Student: How does an antibody grip a surface where long, positively charged side chains sit among aromatic rings and exposed backbone? The target is a UBX domain-containing protein from Bilateria.

Target sequence: MPGIFSFGLIYISDPQTSLMIRFPDGNKQQLAVSRKSKLMALVLYVAENGFSNERYELVTNFPRRKLSYMDFELTLEDVGLYPQESVFVQAR

Starting antibody Fv: VH: QVQLQESGPGLVKPSQTLSLTCTVSGGSIISPYYYWSWIRQPPGKGLEWIGVIDLDGDTFYSPSLKSRVSISWDTSKNQFSLKLSSVTPADTAVYYCARVKIAPKTAYLDYWGQGTMVTVSS VL: QSALTQPPSVSGTPGQSVTISCAGANNDVELGNFLSWYQQLPGTAPKLMIYKVSLRPSGIPDRFSGSKSGNTASLTISGLQAEDEADYYCASQTDNLTWVFGTGTKLTVL

Modelled complex:
């Protein structure tokens, strides 16, 4: 299990959200992290997994929203990524 | 406060391309929080959604109009535009532009232009 | 053709409550949090009255209320006033970033 604080994501603090990160190569990861984590932390986590923000963007659907263009200082709660959500990583 | 204003010719001949522009003031057309849409209303009839353009310029259209419609924008002028090809008198309508608020788990048309009447006639 | 069906007309007298329904077709549109209502006064552009089924934008009187039961949404106007005479449309998302309007309802205030 990753450490308590990885890439600015806070894994054990309440309240939490469950994110399913879907990568373009077909891999997926489920994260349970604090809703107070910043969007920047999610972007950096995805970049560390090989999908840099320069070449890839984060998207949710229904409605289609492009998170990578939002203010990265917003929390996951501020951008509505709770109580659970799928986040897609796609080429820009 | 944001305002939208439609502009373009009020009379178009059959088989030609209808072309309209919406000028947005009081806010940037480039936004992750708002997309931009066209809607029309034939005289005495209901509202018909035409399509939307997102912040990357990607477009989504009504299935019934998809083969004839194109929405584009000019971000330097803060404008987005509608082209409808091969028009017939059935395309006579008031055309509205509108802002789509994009929010978590919902979306809606929060500001509308005043509308512009386009008549398709010889 | 619309996947959201509304009655063509409804009427009421001042002070009465009236309800306008918006029903999704079984196979085309399933109503959810994308349901919104628009008022169109004669000769004017539509105006947002209700979004996310039941929420009012700032400036919309609380005598306008929205609800949903099953695949039918409702707009209720209490304390009906003469200026409420208008056409009313529901709308909902049919796919990611695609929309449909309801068939429209003319409200007459007697």

Tutor: It has to match charge and shape together. All structures and binding effects here are computed predictions, not measurements. HC and LC mark the binder's heavy and light chains, each numbered sequentially. The starting design is our first template.

Student: True or false: a design with HC F60->Y and LC N96->W binds about as well as the template.

Tutor: False; it is predicted to bind worse. HC F60 rested against target R64, while LC N96 hydrogen-bonded to target N61 and the backbone of F62 and R64. Tryptophan may be too bulky there, but the design has no reliable placement and either substitution could be responsible.

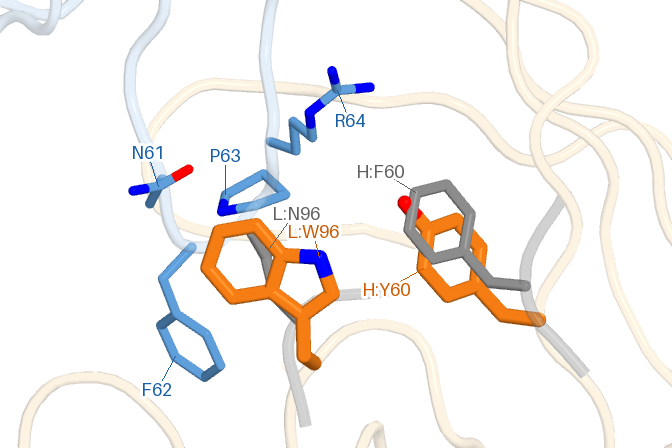
LC N96->W and HC F60->Y near target N61 through R64, with old side chains gray, new ones orange and target residues blue. In every panel, a dashed line is a polar contact in that particular model; some don't hold up in repeat predictions, and the text doesn't count them.

Student: How do HC D58->S and HC F60->L change binding?

Tutor: They erode predicted binding, again leaving the placement uncertain. HC D58 formed salt bridges with target R64 and K66. Serine lacks that charge and leucine lacks the ring that lay against R64; either loss may matter.

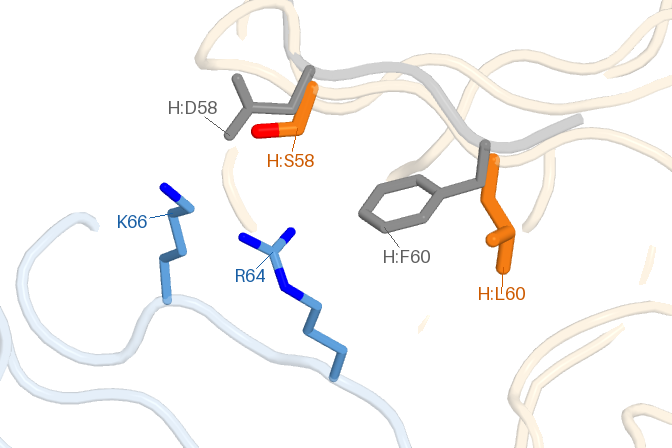
HC D58->S and HC F60->L beside target R64 and K66.

Student: Is the binder improved by HC I102->L with HC A103->L?

Tutor: It appears so in the predictions, and this becomes the template. HC L102 still nestles against target P63 and R65, which HC 103 only grazes before and after. Elsewhere, HC Y35 gains a hydrogen bond to target R64, and HC D56 leans on target Y69 as it and HC L55 stop packing against K66. A subtle reseating may explain the gain.

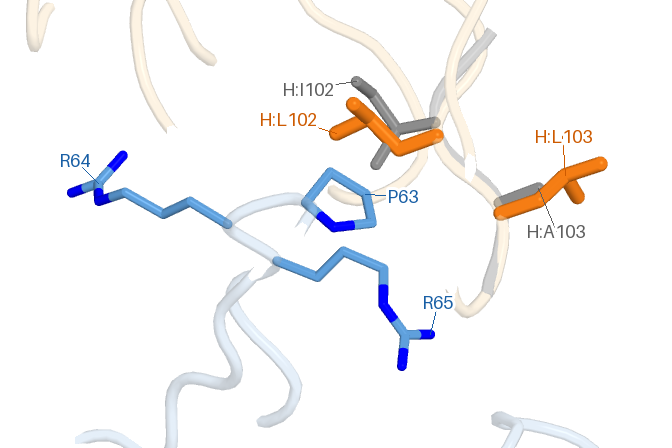
HC I102->L and HC A103->L beside target P63, R64 and R65.

Student: Does HC D56->E damage binding?

Tutor: It doesn't; predicted binding improves, so the template takes it on. Glutamate keeps the salt bridge to target K66 and the contacts with Y69, including a hydrogen bond. Its extra methylene also lies against K66, probably a snugger fit. Target E57 remains a nearby like charge, and HC Y35 loses its recently gained bond.

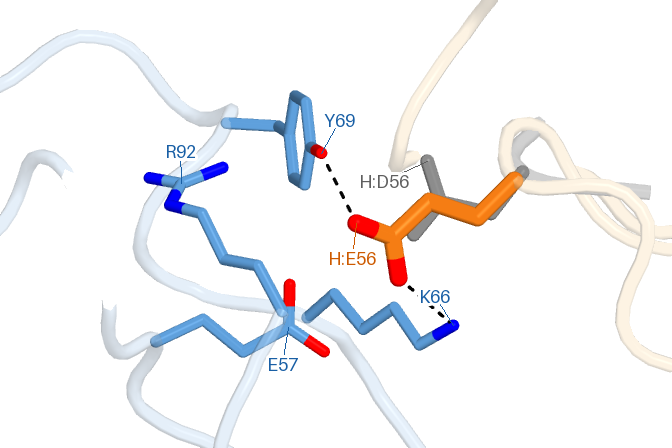
HC D56->E among target E57, K66, Y69 and R92.

Student: With HC P104->W and LC D95->F, is binding better, worse or the same?

Tutor: Far worse, by prediction. HC P104 sat against target V79 and G80. Tryptophan reaches G80, Y82 and P83 and forms backbone hydrogen bonds, while LC F95 settles against target F62, which aspartate only skimmed. The added contacts don't explain the drop; losing proline's rigidity might.

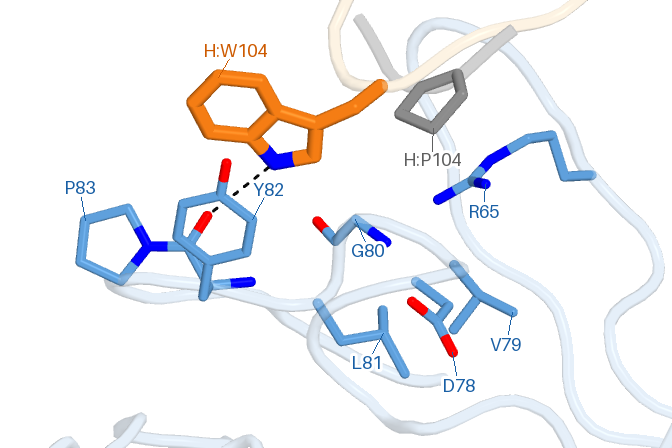
HC P104->W near target R65 and D78 through P83.

Student: True or false: the LC V29->I design and the template bind about equally.

Tutor: True, as modelled. Neither side chain makes lasting contact with the target, so the extra carbon probably goes unnoticed. The template stays.

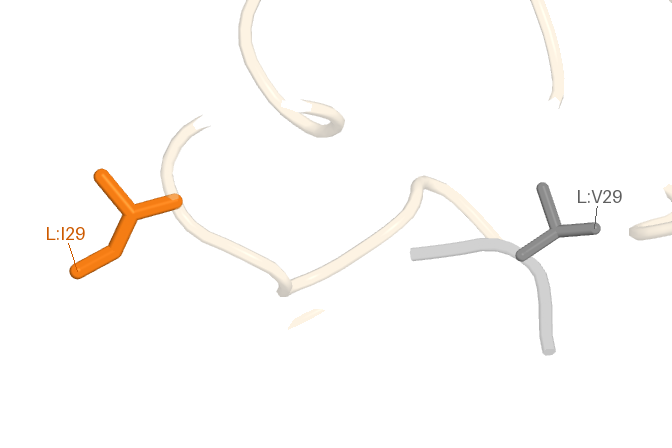
LC V29->I, with the old binder overlaid on the new pose and no target residue close enough to draw.

Student: What do HC L55->V, LC Q93->L and LC N96->E do to binding?

Tutor: They weaken it in the predictions. HC V55 keeps leucine's contact with target Y69 and adds K66. LC L93 meets target F62 and P63, where glutamine just brushed P63. But LC E96 loses asparagine's hydrogen bonds to target N61 and the nearby backbone, the likeliest cost, though it isn't isolated.

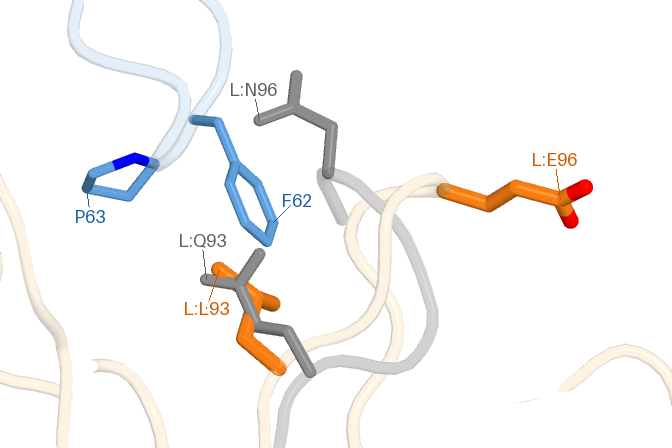
LC N96->E and LC Q93->L near target F62 and P63, with the old binder overlaid on the new pose.

Student: Does HC K105->T improve the binder?

Tutor: It appears not; predicted binding worsens sharply. Lysine formed a salt bridge with target E85, whereas short, neutral threonine only grazes target F62 and P63. As this is the sole substitution, the lost charge pair probably matters greatly.

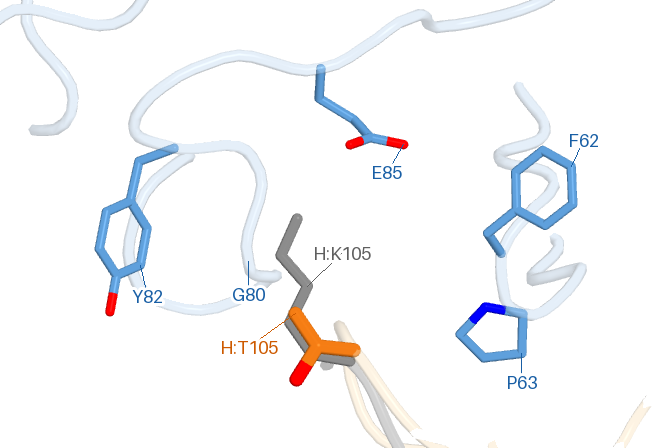
HC K105->T with target F62, P63, G80, Y82 and E85.

Student: Does HC L102->Y damage binding?

Tutor: It does; predicted binding suffers badly. Leucine fitted against target P63 and R65, and with tyrosine no dependable pose emerges. That spot may be too tight for a large, rigid ring.

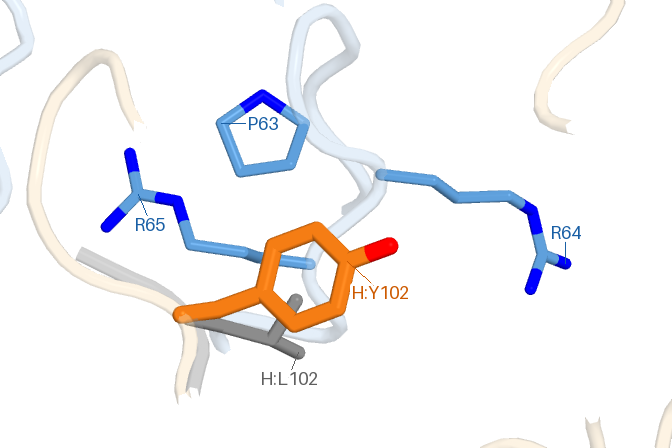
HC L102->Y near target P63, R64 and R65, with the variant overlaid on the earlier design's pose.

Student: Is a design with HC Y35->R, HC D58->E and HC A107->M better, worse or the same?

Tutor: About the same in the predictions, so the template stands. HC R35 keeps the hydrogen bond to target R64's backbone, and HC M107 still touches target P63. HC E58 preserves the salt bridges to R64 and K66 and adds packing against R64, which LC L97 loses. Keeping the charge pairs may explain the tolerance.

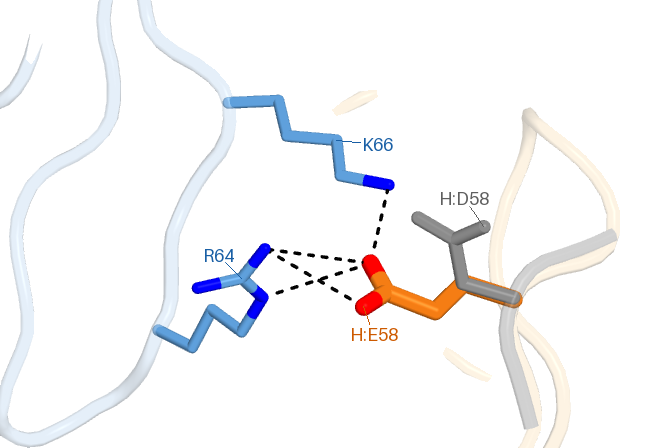
HC D58->E beside target R64 and K66.

Student: True or false: HC Y35->D, LC D95->E and LC L97->Q together leave binding about equal.

Tutor: False; predicted binding is better, and the template adopts all three. LC E95 now lies against target F62 instead of skimming it. LC Q97 keeps leucine's contact with target R64 and adds a hydrogen bond to N61's backbone, while HC L55 regains target K66. HC D35 gives up the bond to R64's backbone and has no stable contact. Its charge might suit this basic patch, but no substitution earns the credit alone.

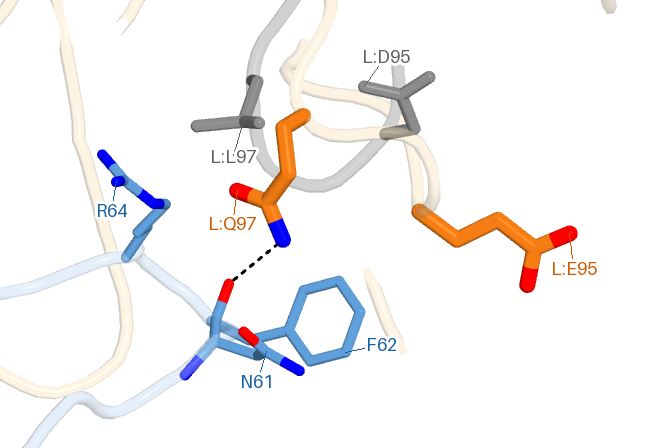
LC L97->Q and LC D95->E beside target N61, F62 and R64.

Student: How do HC L102->E, HC L103->F and LC L31->V affect binding?

Tutor: They erode it severely, as computed. HC E102 still meets target P63 and R65, HC F103 loses leucine's faint contact with them, and LC V31 newly touches target F62. Despite new backbone hydrogen bonds elsewhere, burying a carboxylate against P63 may be costly. LC E30 also comes near target E85, a possible repulsion.

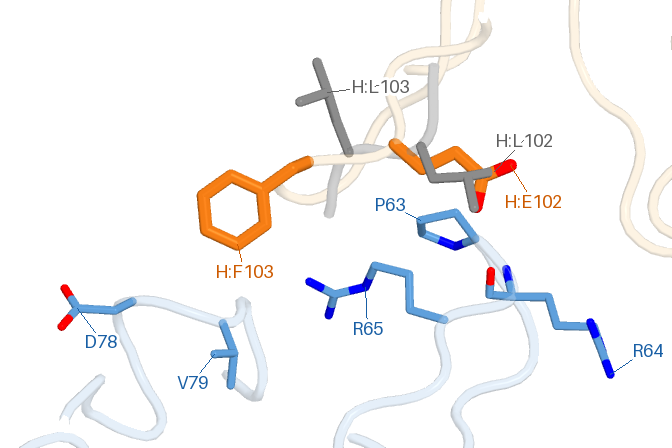
HC L102->E and HC L103->F near target P63, R64, R65, D78 and V79.

Student: Is the binder improved by HC D58->N with LC E95->P?

Tutor: It appears not; modelled binding worsens. LC P95 keeps the contact with target F62, but HC N58 loses the salt bridges to target R64 and K66, and LC Q97 slips off R64. Asparagine is aspartate's size without its charge, so charge is the main suspect, though proline may contribute.

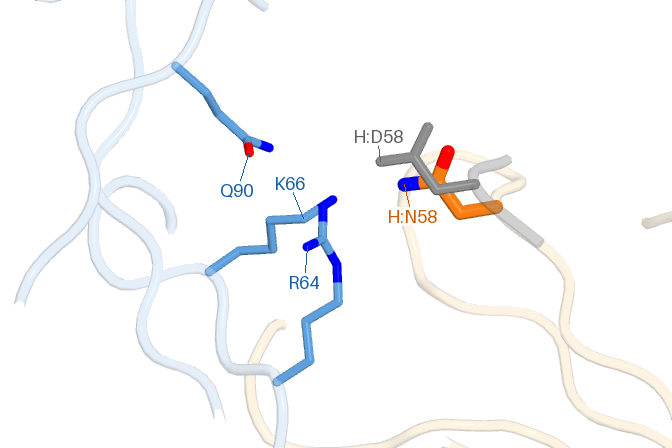
HC D58->N with target R64, K66 and Q90.

Student: Does HC L109->F damage binding?

Tutor: It doesn't; predicted binding is stable, and the template is unchanged. Neither residue steadily touches the target. LC Q97 loses its bond to target N61's backbone, suggesting that bond isn't essential.

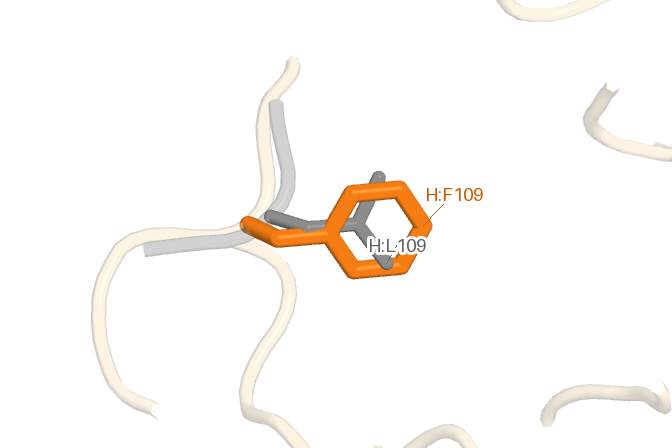
HC L109->F, with no target residue close enough to draw.

Student: Better, worse or the same with HC F60->I and HC P104->L?

Tutor: Much worse, in the predictions. HC I60 still touches target R64 and HC L104 still touches target G80. LC Q97 trades its backbone bond for another to target N61 and leaves R64. Those shifts hardly explain such a drop; the lost aromatic ring or proline might.

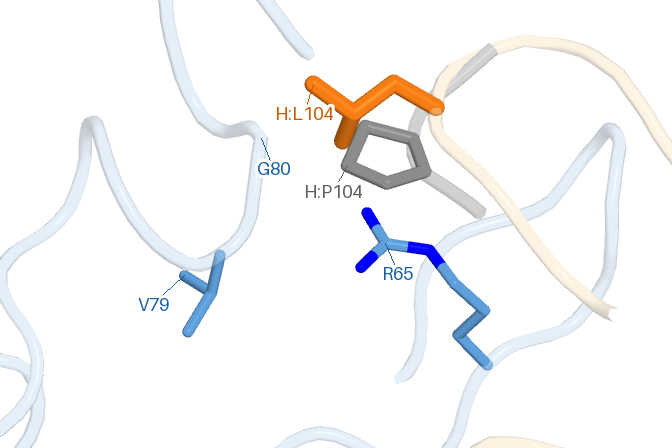
HC P104->L near target R65, V79 and G80.

Student: True or false: HC P104->Q binds about as well as the template.

Tutor: False; it is predicted to bind worse. Glutamine keeps proline's contact with target G80, reaches Y82 and hydrogen-bonds to both. Like the designs with tryptophan or leucine here, it loses ground, suggesting that proline's hold on the loop's shape outweighs extra contacts.

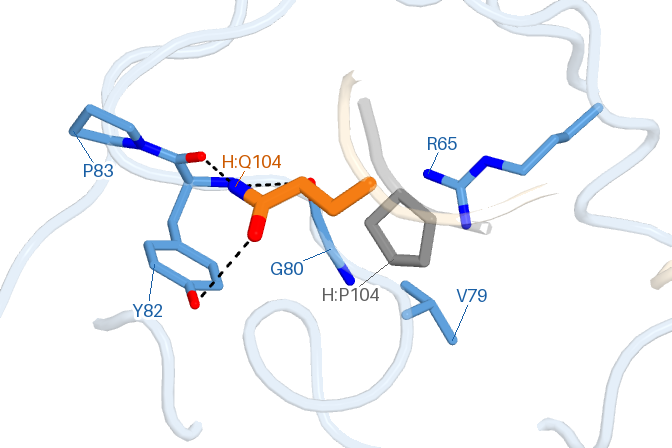
HC P104->Q near target R65, V79, G80, Y82 and P83.

Student: Which design is best overall?

Tutor: The template carrying HC Y35->D, D56->E, I102->L and A103->L, plus LC D95->E and L97->Q. It is predicted to bind far better than the start, with a confidently modelled interface.

Final sequence: VH: QVQLQESGPGLVKPSQTLSLTCTVSGGSIISPYYDWSWIRQPPGKGLEWIGVIDLEGDTFYSPSLKSRVSISWDTSKNQFSLKLSSVTPADTAVYYCARVKLLPKTAYLDYWGQGTMVTVSS VL: QSALTQPPSVSGTPGQSVTISCAGANNDVELGNFLSWYQQLPGTAPKLMIYKVSLRPSGIPDRFSGSKSGNTASLTISGLQAEDEADYYCASQTENQTWVFGTGTKLTVL

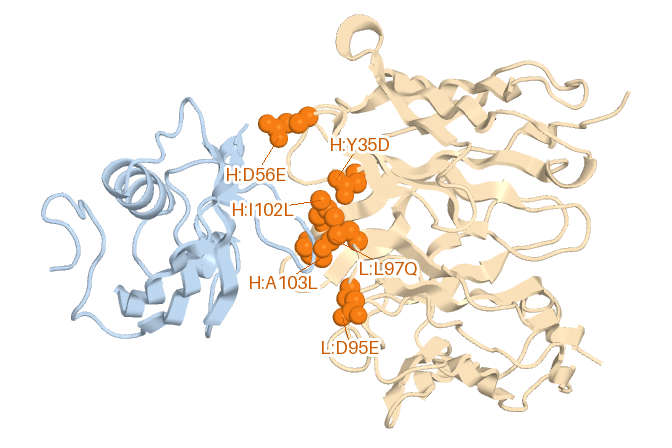
The final complex, with the target pale blue, the binder pale orange and side chains that differ from the start as orange spheres.

Student: So what does this target want from a binder?

Tutor: The predictions favor acids at HC 54, 56 and 58 facing target R64 and K66, with glutamate at 56, and lysine at HC 105 for target E85. They favor leucine at HC 102 against target P63 and R65, and proline at HC 104 beside target G80.

Nonpolar contacts complete the modelled fit: HC P32, Y33 and L55 cover target Y69 and M70, HC F60 meets target R64, and LC F34 meets target F62 and P63. LC E95 and Q97 accompany them along the same target loop, though their separate worth is unknown.

The predictions argue against removing the charge at HC 105, putting tyrosine at HC 102 or replacing HC P104. Less certainly, since other substitutions came along, they disfavor neutral residues at HC 58, an acid at HC 102 and replacing HC F60 or LC N96. Preserve charge pairing and loop shape before adding contacts.